# Shaping a nanobody against a PTS subunit IIA

The target is subunit IIA of a PTS lactose/cellobiose transporter from Bacillota. Its binding site is mostly helical, with exposed hydrophobic side chains beside serines and charged residues.

Target sequence: MNNLELSSFKIISSVGMAKSSYIEAMNAAEKGNFDLADEKIKEGEKFFSEGHEAHSGLIQQESSGDDIKLSLLLMHAEDQLMSAETIKIMAKEVIKLNNRIQNL

Starting nanobody (VHH): QLQLVESGGGLVQAGGSLRLSCTASGSLSAAGWFRQGPGKEREFVAYIDGSGTFIYYADSVKGRFTISRDNAKNTLYLQMNSLKSEDTAVYYCAASQRINGKNHIVWGKGTRVTVSS

Structure prediction before any mutation:
Amino acid sequence: MNNLELSSFKIISSVGMAKSSYIEAMNAAEKGNFDLADEKIKEGEKFFSEGHEAHSGLIQQESSGDDIKLSLLLMHAEDQLMSAETIKIMAKEVIKLNNRIQNL
Amino acid sequence: QLQLVESGGGLVQAGGSLRLSCTASGSLSAAGWFRQGPGKEREFVAYIDGSGTFIYYADSVKGRFTISRDNAKNTLYLQMNSLKSEDTAVYYCAASQRINGKNHIVWGKGTRVTVSS
């Protein structure tokens, strides 16, 4: 199997799970369940780490002199890593806002 | 555990068309099709994300294959047109599932496609 496409698929799918967990965190905070929201942030961070680990494996392959073909799938995987970090930041701010709203 | 079942494979003449389906026992996130030809390693065919916004194809199938999804039915499709003998393979559906807080890639059993000249 082509290692690049499988690795890209793993990055995208793990990061997708991270983003889904961050969305669930925001939904939990909207309903006032801040313990669940914090759990979902931590869960998302675990999925993000899995995607980042798979990405680091590709970087190690490049650094050891093995050629890595560029592909739109790999570029998509990389932009999803950045997107997930942005969504995490926004999810944490949404949690803060909902907490403030509950205390008004 | 998520289960994936492929269908739609069969014997077809070169230039013909087939539509593969992959029915999942639960919700799908990012998903794709892979294939394994005789004496070859499993190779990537097509990818679609959960929303259907990002789609990507292997160079060998661009313009001939179309991946799609119906999230209400938990089903992934691969429309294969202008089939070539090189497309002869067992086609596998792949998706990810959260198991014990970790991402696992789940594979179907495959459906055989044979393209005759």

All structures and outcomes here are computed rather than measured, so read every binding effect as a prediction. Numbering runs sequentially along each chain, not by an antibody scheme. Substitutions are always in the binder and are made on the working design, the best so far.

## A31M and N103A

Binder A31 grazes target F9. Binder N103 hydrogen-bonds to target S13 and S14, lies against M17 and F47, and makes a backbone hydrogen bond to E50. How does this variant stack up against the starting design?

Result: Roughly level in predicted binding, so the starting design stays. M31 still only grazes F9. A103 loses the serine bonds but keeps the packing and backbone bond, which may suffice here.

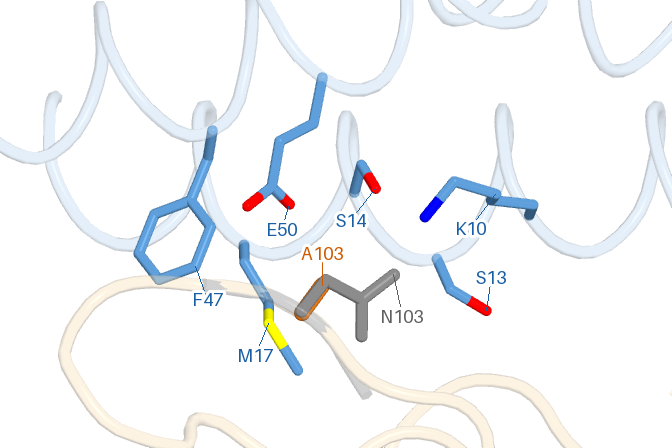
N103A beside target S13, S14 and E50, with the old side chain gray, the new one orange and target residues blue. Throughout, dashed lines are the polar contacts of just the one model drawn; the text goes by what most predictions agree on, which may be fewer bonds.

## Y47N and Y56S

Binder Y47 covers target F9, I12, L73 and H76, while binder Y56 rests on L72 and L73. Do these substitutions improve complementarity?

Result: No, predicted binding worsens, and neither is kept. The variant cannot be placed reliably on the target. Small polar side chains probably cover this hydrophobic patch poorly.

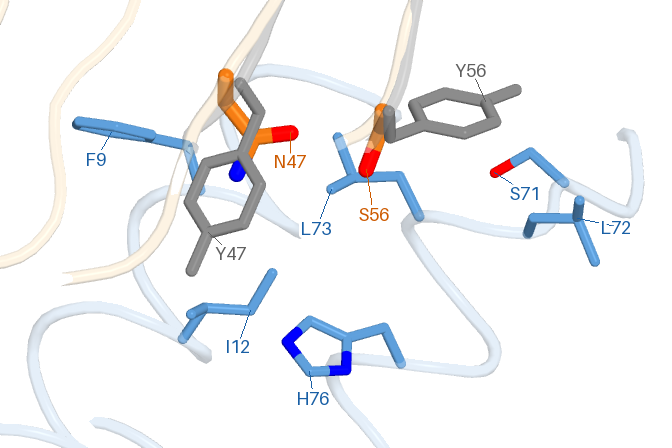
Y47N and Y56S, overlaid on the earlier design's pose, near target F9, L72 and L73.

## F54H and G101L

Binder F54 lies against target H76, and binder G101 hardly reaches target F47 and E50. Is this pair deleterious to binding?

Result: No, it is predicted to be advantageous and enters the working design. H54 retains the H76 contact, while L101 meets target E43, K46 and F47. Leucine plausibly buries surface that glycine left exposed. Binder N103 also gains a backbone hydrogen bond to target K10.

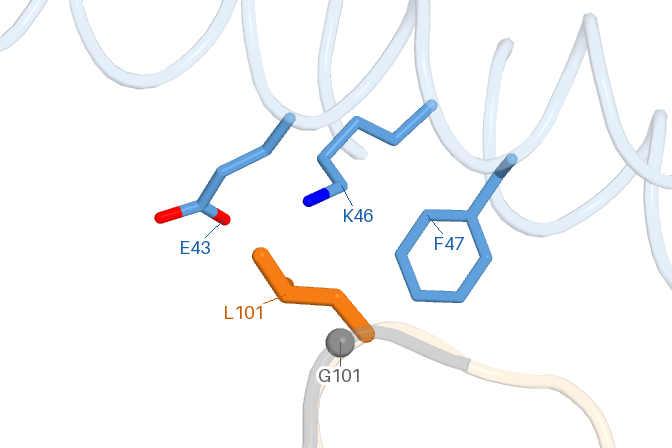
G101L beside target E43, K46 and F47.

## T53S and H54F

Binder T53 has no consistent target contact, and binder H54 touches target H76. True or false: these substitutions weaken binding.

Result: False; predicted binding barely shifts, and the working design stands. S53 stays out of steady contact, while F54 reaches target L72, L73 and H76. Since restoring phenylalanine seems to matter little, G101L probably supplied the preceding gain.

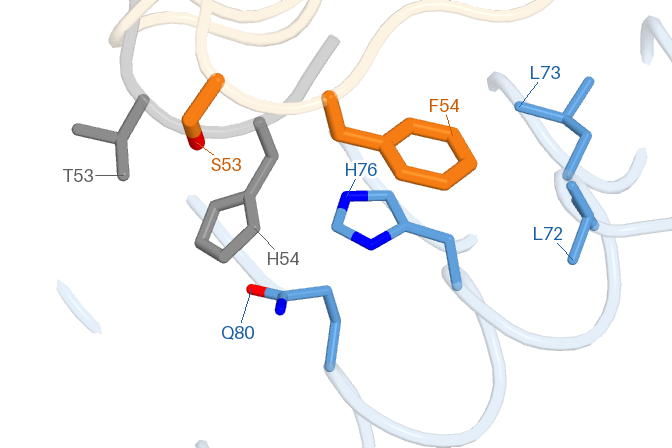
H54F and T53S near target L72, L73 and H76.

## R98I and K102D

Binder R98 lies across target M17 and F47 and forms a salt bridge with E43, though near the like-charged K40. Binder K102 skims target F47 and E50. How does this variant compare with the working design?

Result: Far behind in predicted binding, and it is dropped. Its placement is too uncertain to assign contacts. Losing the salt bridge and bringing an acid near E50 could both hurt.

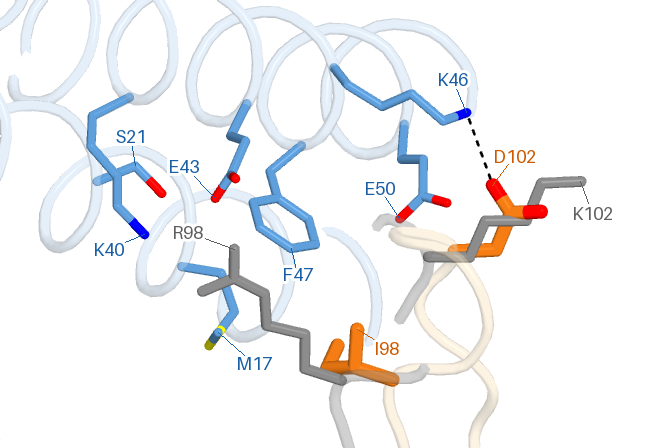
R98I and K102D near target M17, E43, F47 and E50.

## Y47L and Y56F

Binder Y47 contacts target F9, I12 and L73. Binder Y56 covers target L72, L73 and H76, hydrogen-bonding to the last. Does this pair improve the fit?

Result: Yes, modelled binding improves, and both substitutions carry forward. L47 rests on F9, and F56 preserves the ring contacts. Binder D49 now hydrogen-bonds to H76, and binder D59 forms a salt bridge with target K69. Unlike asparagine and serine, these replacements are hydrophobic, which likely suits the patch.

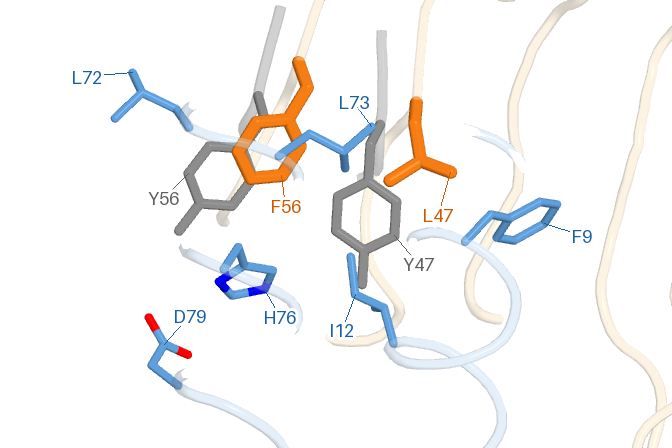
Y47L and Y56F beside target F9, L72, L73 and H76.

## S96L and I105M

Binder S96 lightly touches target F9, S13 and M17, and binder I105 leans on F9. Are these substitutions deleterious?

Result: Yes, severely so in the prediction, and both are discarded. No dependable bound arrangement emerges. The longer side chains may crowd F9, but neither can be blamed alone.

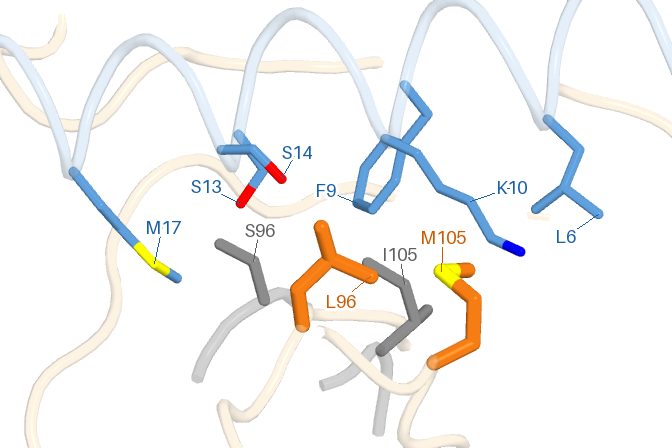
S96L and I105M near target F9, S13 and M17.

## A95L and S96P

Binder A95 and S96 both graze target F9, and S96 also brushes target S13 and M17. True or false: this variant is a weaker binder.

Result: False; it is predicted to be stronger and becomes the working design. L95 remains marginal, but P96 settles against F9, S13 and M17, and binder L47 gains target L73. Proline may fill the space compactly and stiffen the loop, although its effect is not isolated.

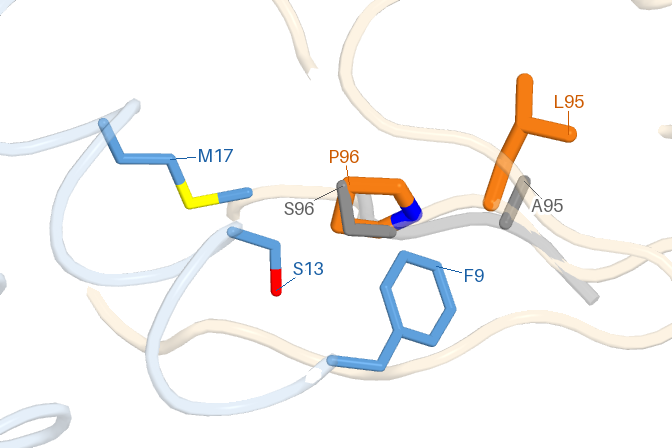
A95L and S96P beside target F9, S13 and M17.

## F56Y and K102R

Binder F56 covers target L72, L73 and H76, while binder K102 skims target F47 and E50. Where does this variant stand against the working design?

Result: About level in computed binding, so it is not adopted. Y56 keeps the same partners, and R102 rests against E50. Preserving the ring and the positive charge probably explains the tolerance.

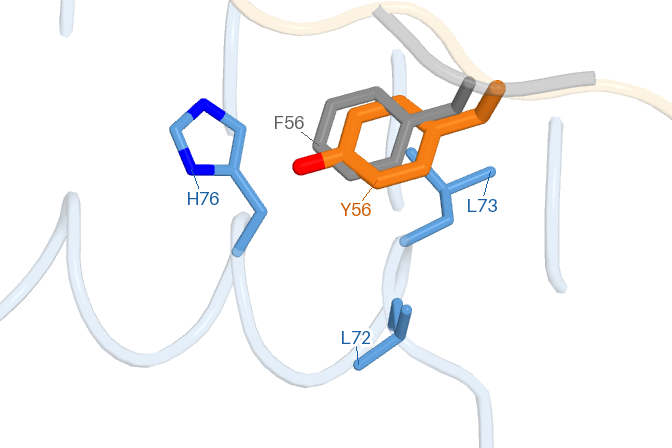
F56Y beside target L72, L73 and H76.

## K102R and N103A

Binder K102 skims target F47 and E50. Binder N103 hydrogen-bonds to target S13 and S14, touches M17, and makes backbone bonds to K10 and E50. Does this pair improve complementarity?

Result: No, predicted binding worsens, and the pair is dropped. R102 meets E50, while A103 loses the bonds to both serines and K10. Arginine was just tolerated, so those lost bonds are the likelier cause.

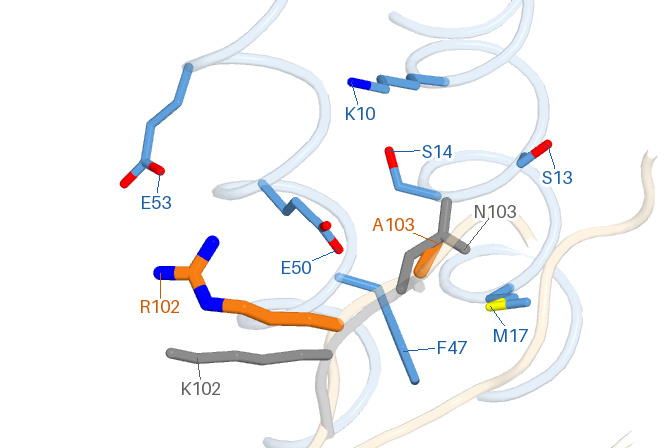
K102R and N103A near target K10, S13, S14 and E50.

## F56Y and N103A

Binder F56 sits on target L72, L73 and H76, and binder N103 bonds to target K10, S13, S14 and E50. Is this combination deleterious?

Result: Yes, it is predicted to be, and the working design stays. Y56 preserves the packing, but A103 again retains only the E50 hydrogen bond, further implicating N103A. Its earlier tolerance may reflect the accompanying A31M or a loop that then lacked L95, P96 and L101.

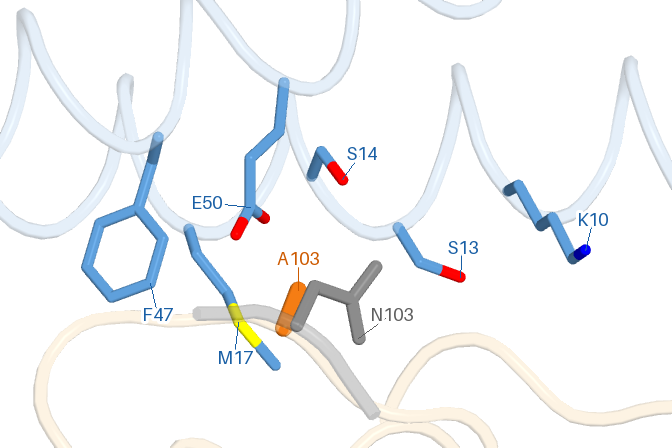
N103A beside target K10, S13, S14 and E50.

## H54F and K102R

Binder H54 touches target H76, and binder K102 brushes target F47 and E50. True or false: these substitutions loosen binding.

Result: False; computed binding hardly moves, and neither is kept. F54 adds target L72 and L73, and R102 meets E50. However, binder F44 loses L73, binder F56 loses H76 and binder F34 loses target F9, so gains and losses may cancel.

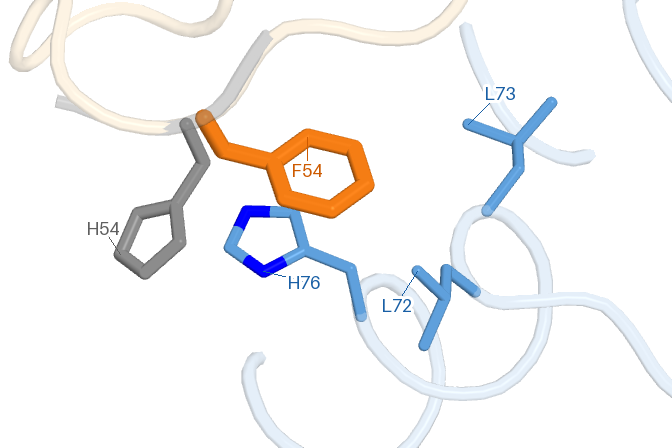
H54F beside target L72, L73 and H76.

## L47V and F56T

Binder L47 contacts target F9 and L73, and binder F56 spans target L72, L73 and H76. How does this variant measure up?

Result: Far behind the working design in predicted binding, so it is discarded. V47 keeps both partners, but T56 misses H76, and binder P96 loses F9. The shorter, branched side chains probably fill this surface less completely.

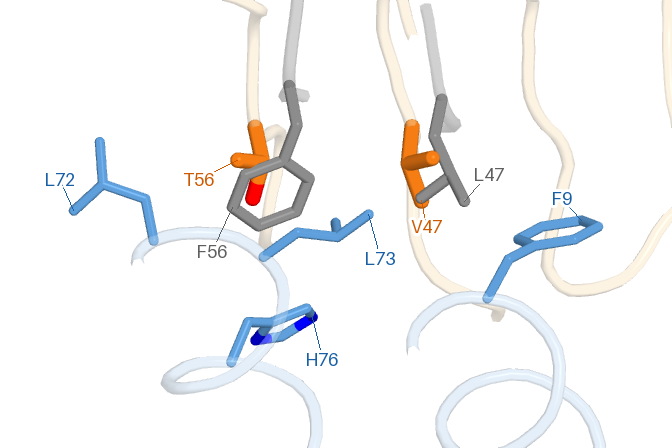
L47V and F56T near target F9, L72, L73 and H76.

## L95S and N103Y

Binder L95 grazes target F9, while binder N103 bonds to target K10, S13, S14 and E50. Do these substitutions give a better fit?

Result: No, modelled binding worsens greatly, and both are dropped. S95 remains peripheral, and Y103 hydrogen-bonds only to S13. Binder P96 loses F9 and binder L101 loses target F47, suggesting a disturbed loop, perhaps from tyrosine's bulk.

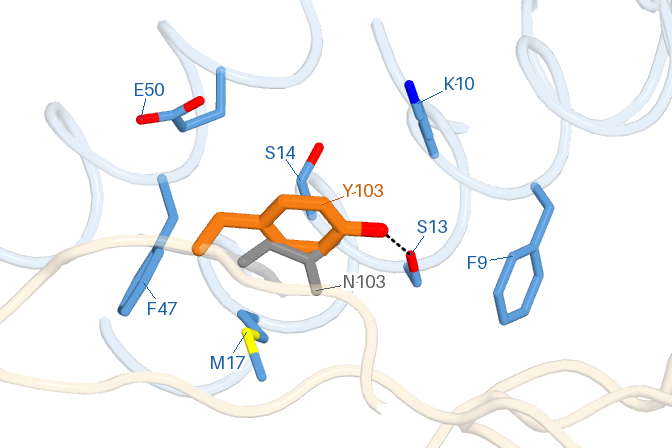
N103Y beside target K10, S13, S14 and E50.

## F56A and Q97L

Binder F56 covers target L72, L73 and H76, and binder Q97 just reaches target M17. Is this pair harmful to binding?

Result: Yes, the predicted harm is large, and the working design stands. A56 retains only L73, while L97 stays marginal. Binder D49 loses its H76 hydrogen bond, and binder P96 loses target F9. Removing the ring is the likelier cause, consistent with the threonine variant.

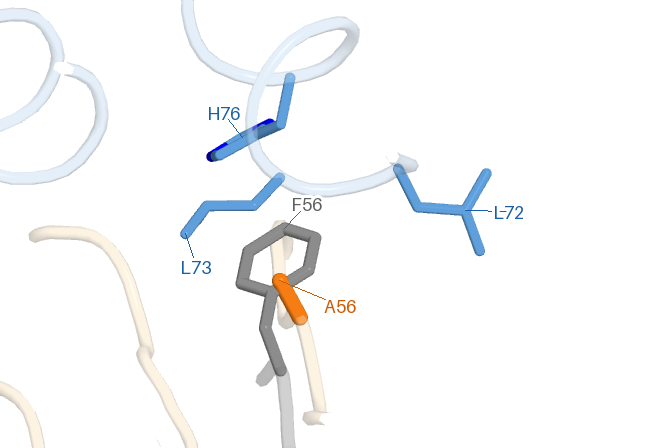
F56A beside target L72, L73 and H76.

## L95V and N103E

Binder L95 brushes target F9, and binder N103 bonds to target K10, S13, S14 and E50. True or false: this variant binds more weakly.

Result: True; it is predicted to be much weaker and is set aside. V95 makes no consistent contact. E103 still bonds to both serines but loses K10 and puts negative charge near E50. Repulsion may outweigh the retained hydrogen bonds.

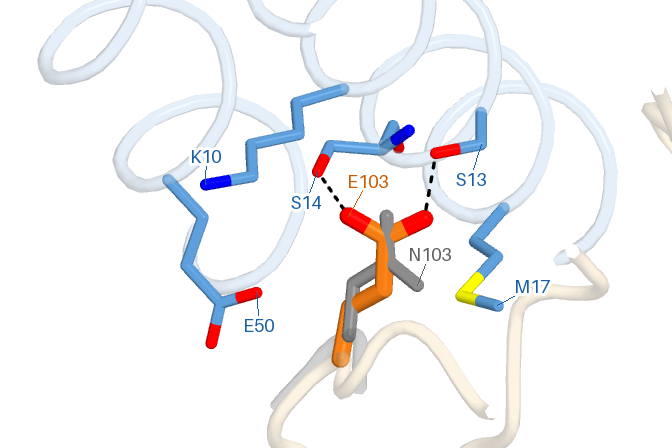
N103E beside target K10, S13, S14 and E50.

## A31Y and Q97M

Binder A31 and Q97 lightly touch target F9 and M17, respectively. How does this variant stack up against the working design?

Result: Behind it in predicted binding, so neither substitution is kept. Y31 and M97 make the same faint contacts, which leaves the decline unexplained.

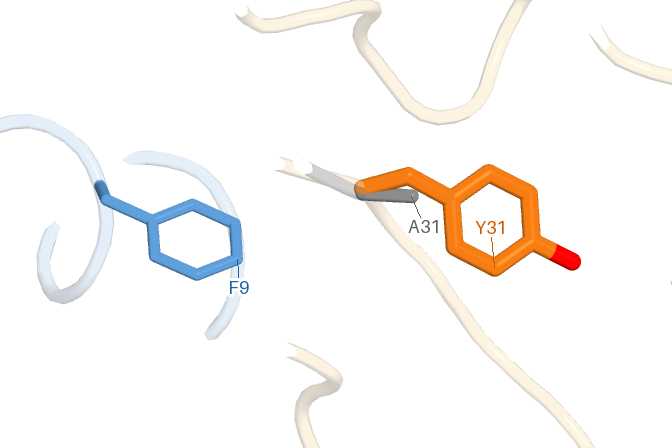
A31Y near target F9.

## L101Q and N103D

Binder L101 lies against target E43, K46 and F47, and binder N103 bonds to target K10, S13, S14 and E50. Does this pair improve complementarity?

Result: No, predicted binding falls sharply, and the variant is dropped. Its position on the target is uncertain. Glutamine may cover F47 poorly, and aspartate may repel E50, as proposed for glutamate.

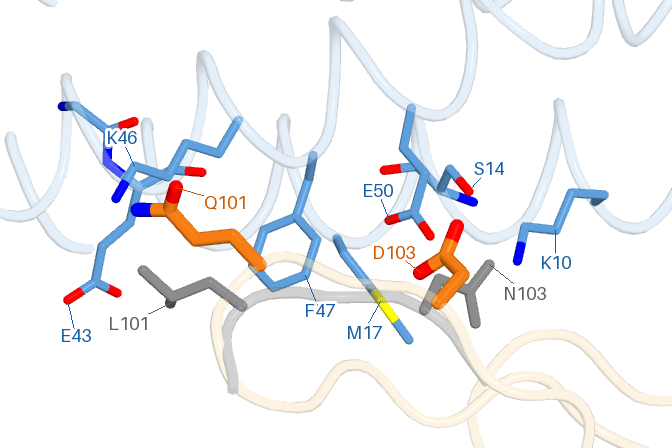
L101Q and N103D, overlaid on the earlier design's pose, near target E43, K46, F47 and E50.

## What this target wants from a binder

The best design overall carries Y47L, F54H, Y56F, A95L, S96P and G101L. Its predicted binding is far better than the starting design's, with moderate confidence in the modelled interface.

Final sequence: QLQLVESGGGLVQAGGSLRLSCTASGSLSAAGWFRQGPGKEREFVALIDGSGTHIFYADSVKGRFTISRDNAKNTLYLQMNSLKSEDTAVYYCALPQRINLKNHIVWGKGTRVTVSS

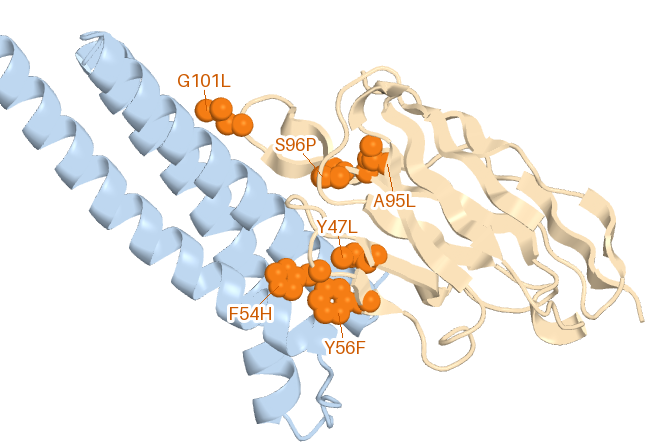
The final complex, with the target pale blue, the binder pale orange and side chains that differ from the start shown as orange spheres.

The predictions favor hydrophobic cover over target L6, F9 and L73, supplied collectively by binder A30, F34, F44, L47, P96, I105 and W107. Over target L72, L73 and H76, they favor an aromatic ring at binder position 56, either phenylalanine or tyrosine, with binder D49 bonding to H76. Binder position 54 accepts histidine or phenylalanine.

Around target M17 and F47, the favored binder presents R98 and L101, with lysine or arginine at 102. Binder position 103 is best served by asparagine, a compact, neutral hydrogen-bonding partner for target S13 and S14.

The predictions discourage small or polar replacements at binder 47 and 56, acids at 102 or 103 near target E50, tyrosine at 103, and lengthening 96 and 105 together. Because the substitutions come in pairs, each single-position preference remains an inference.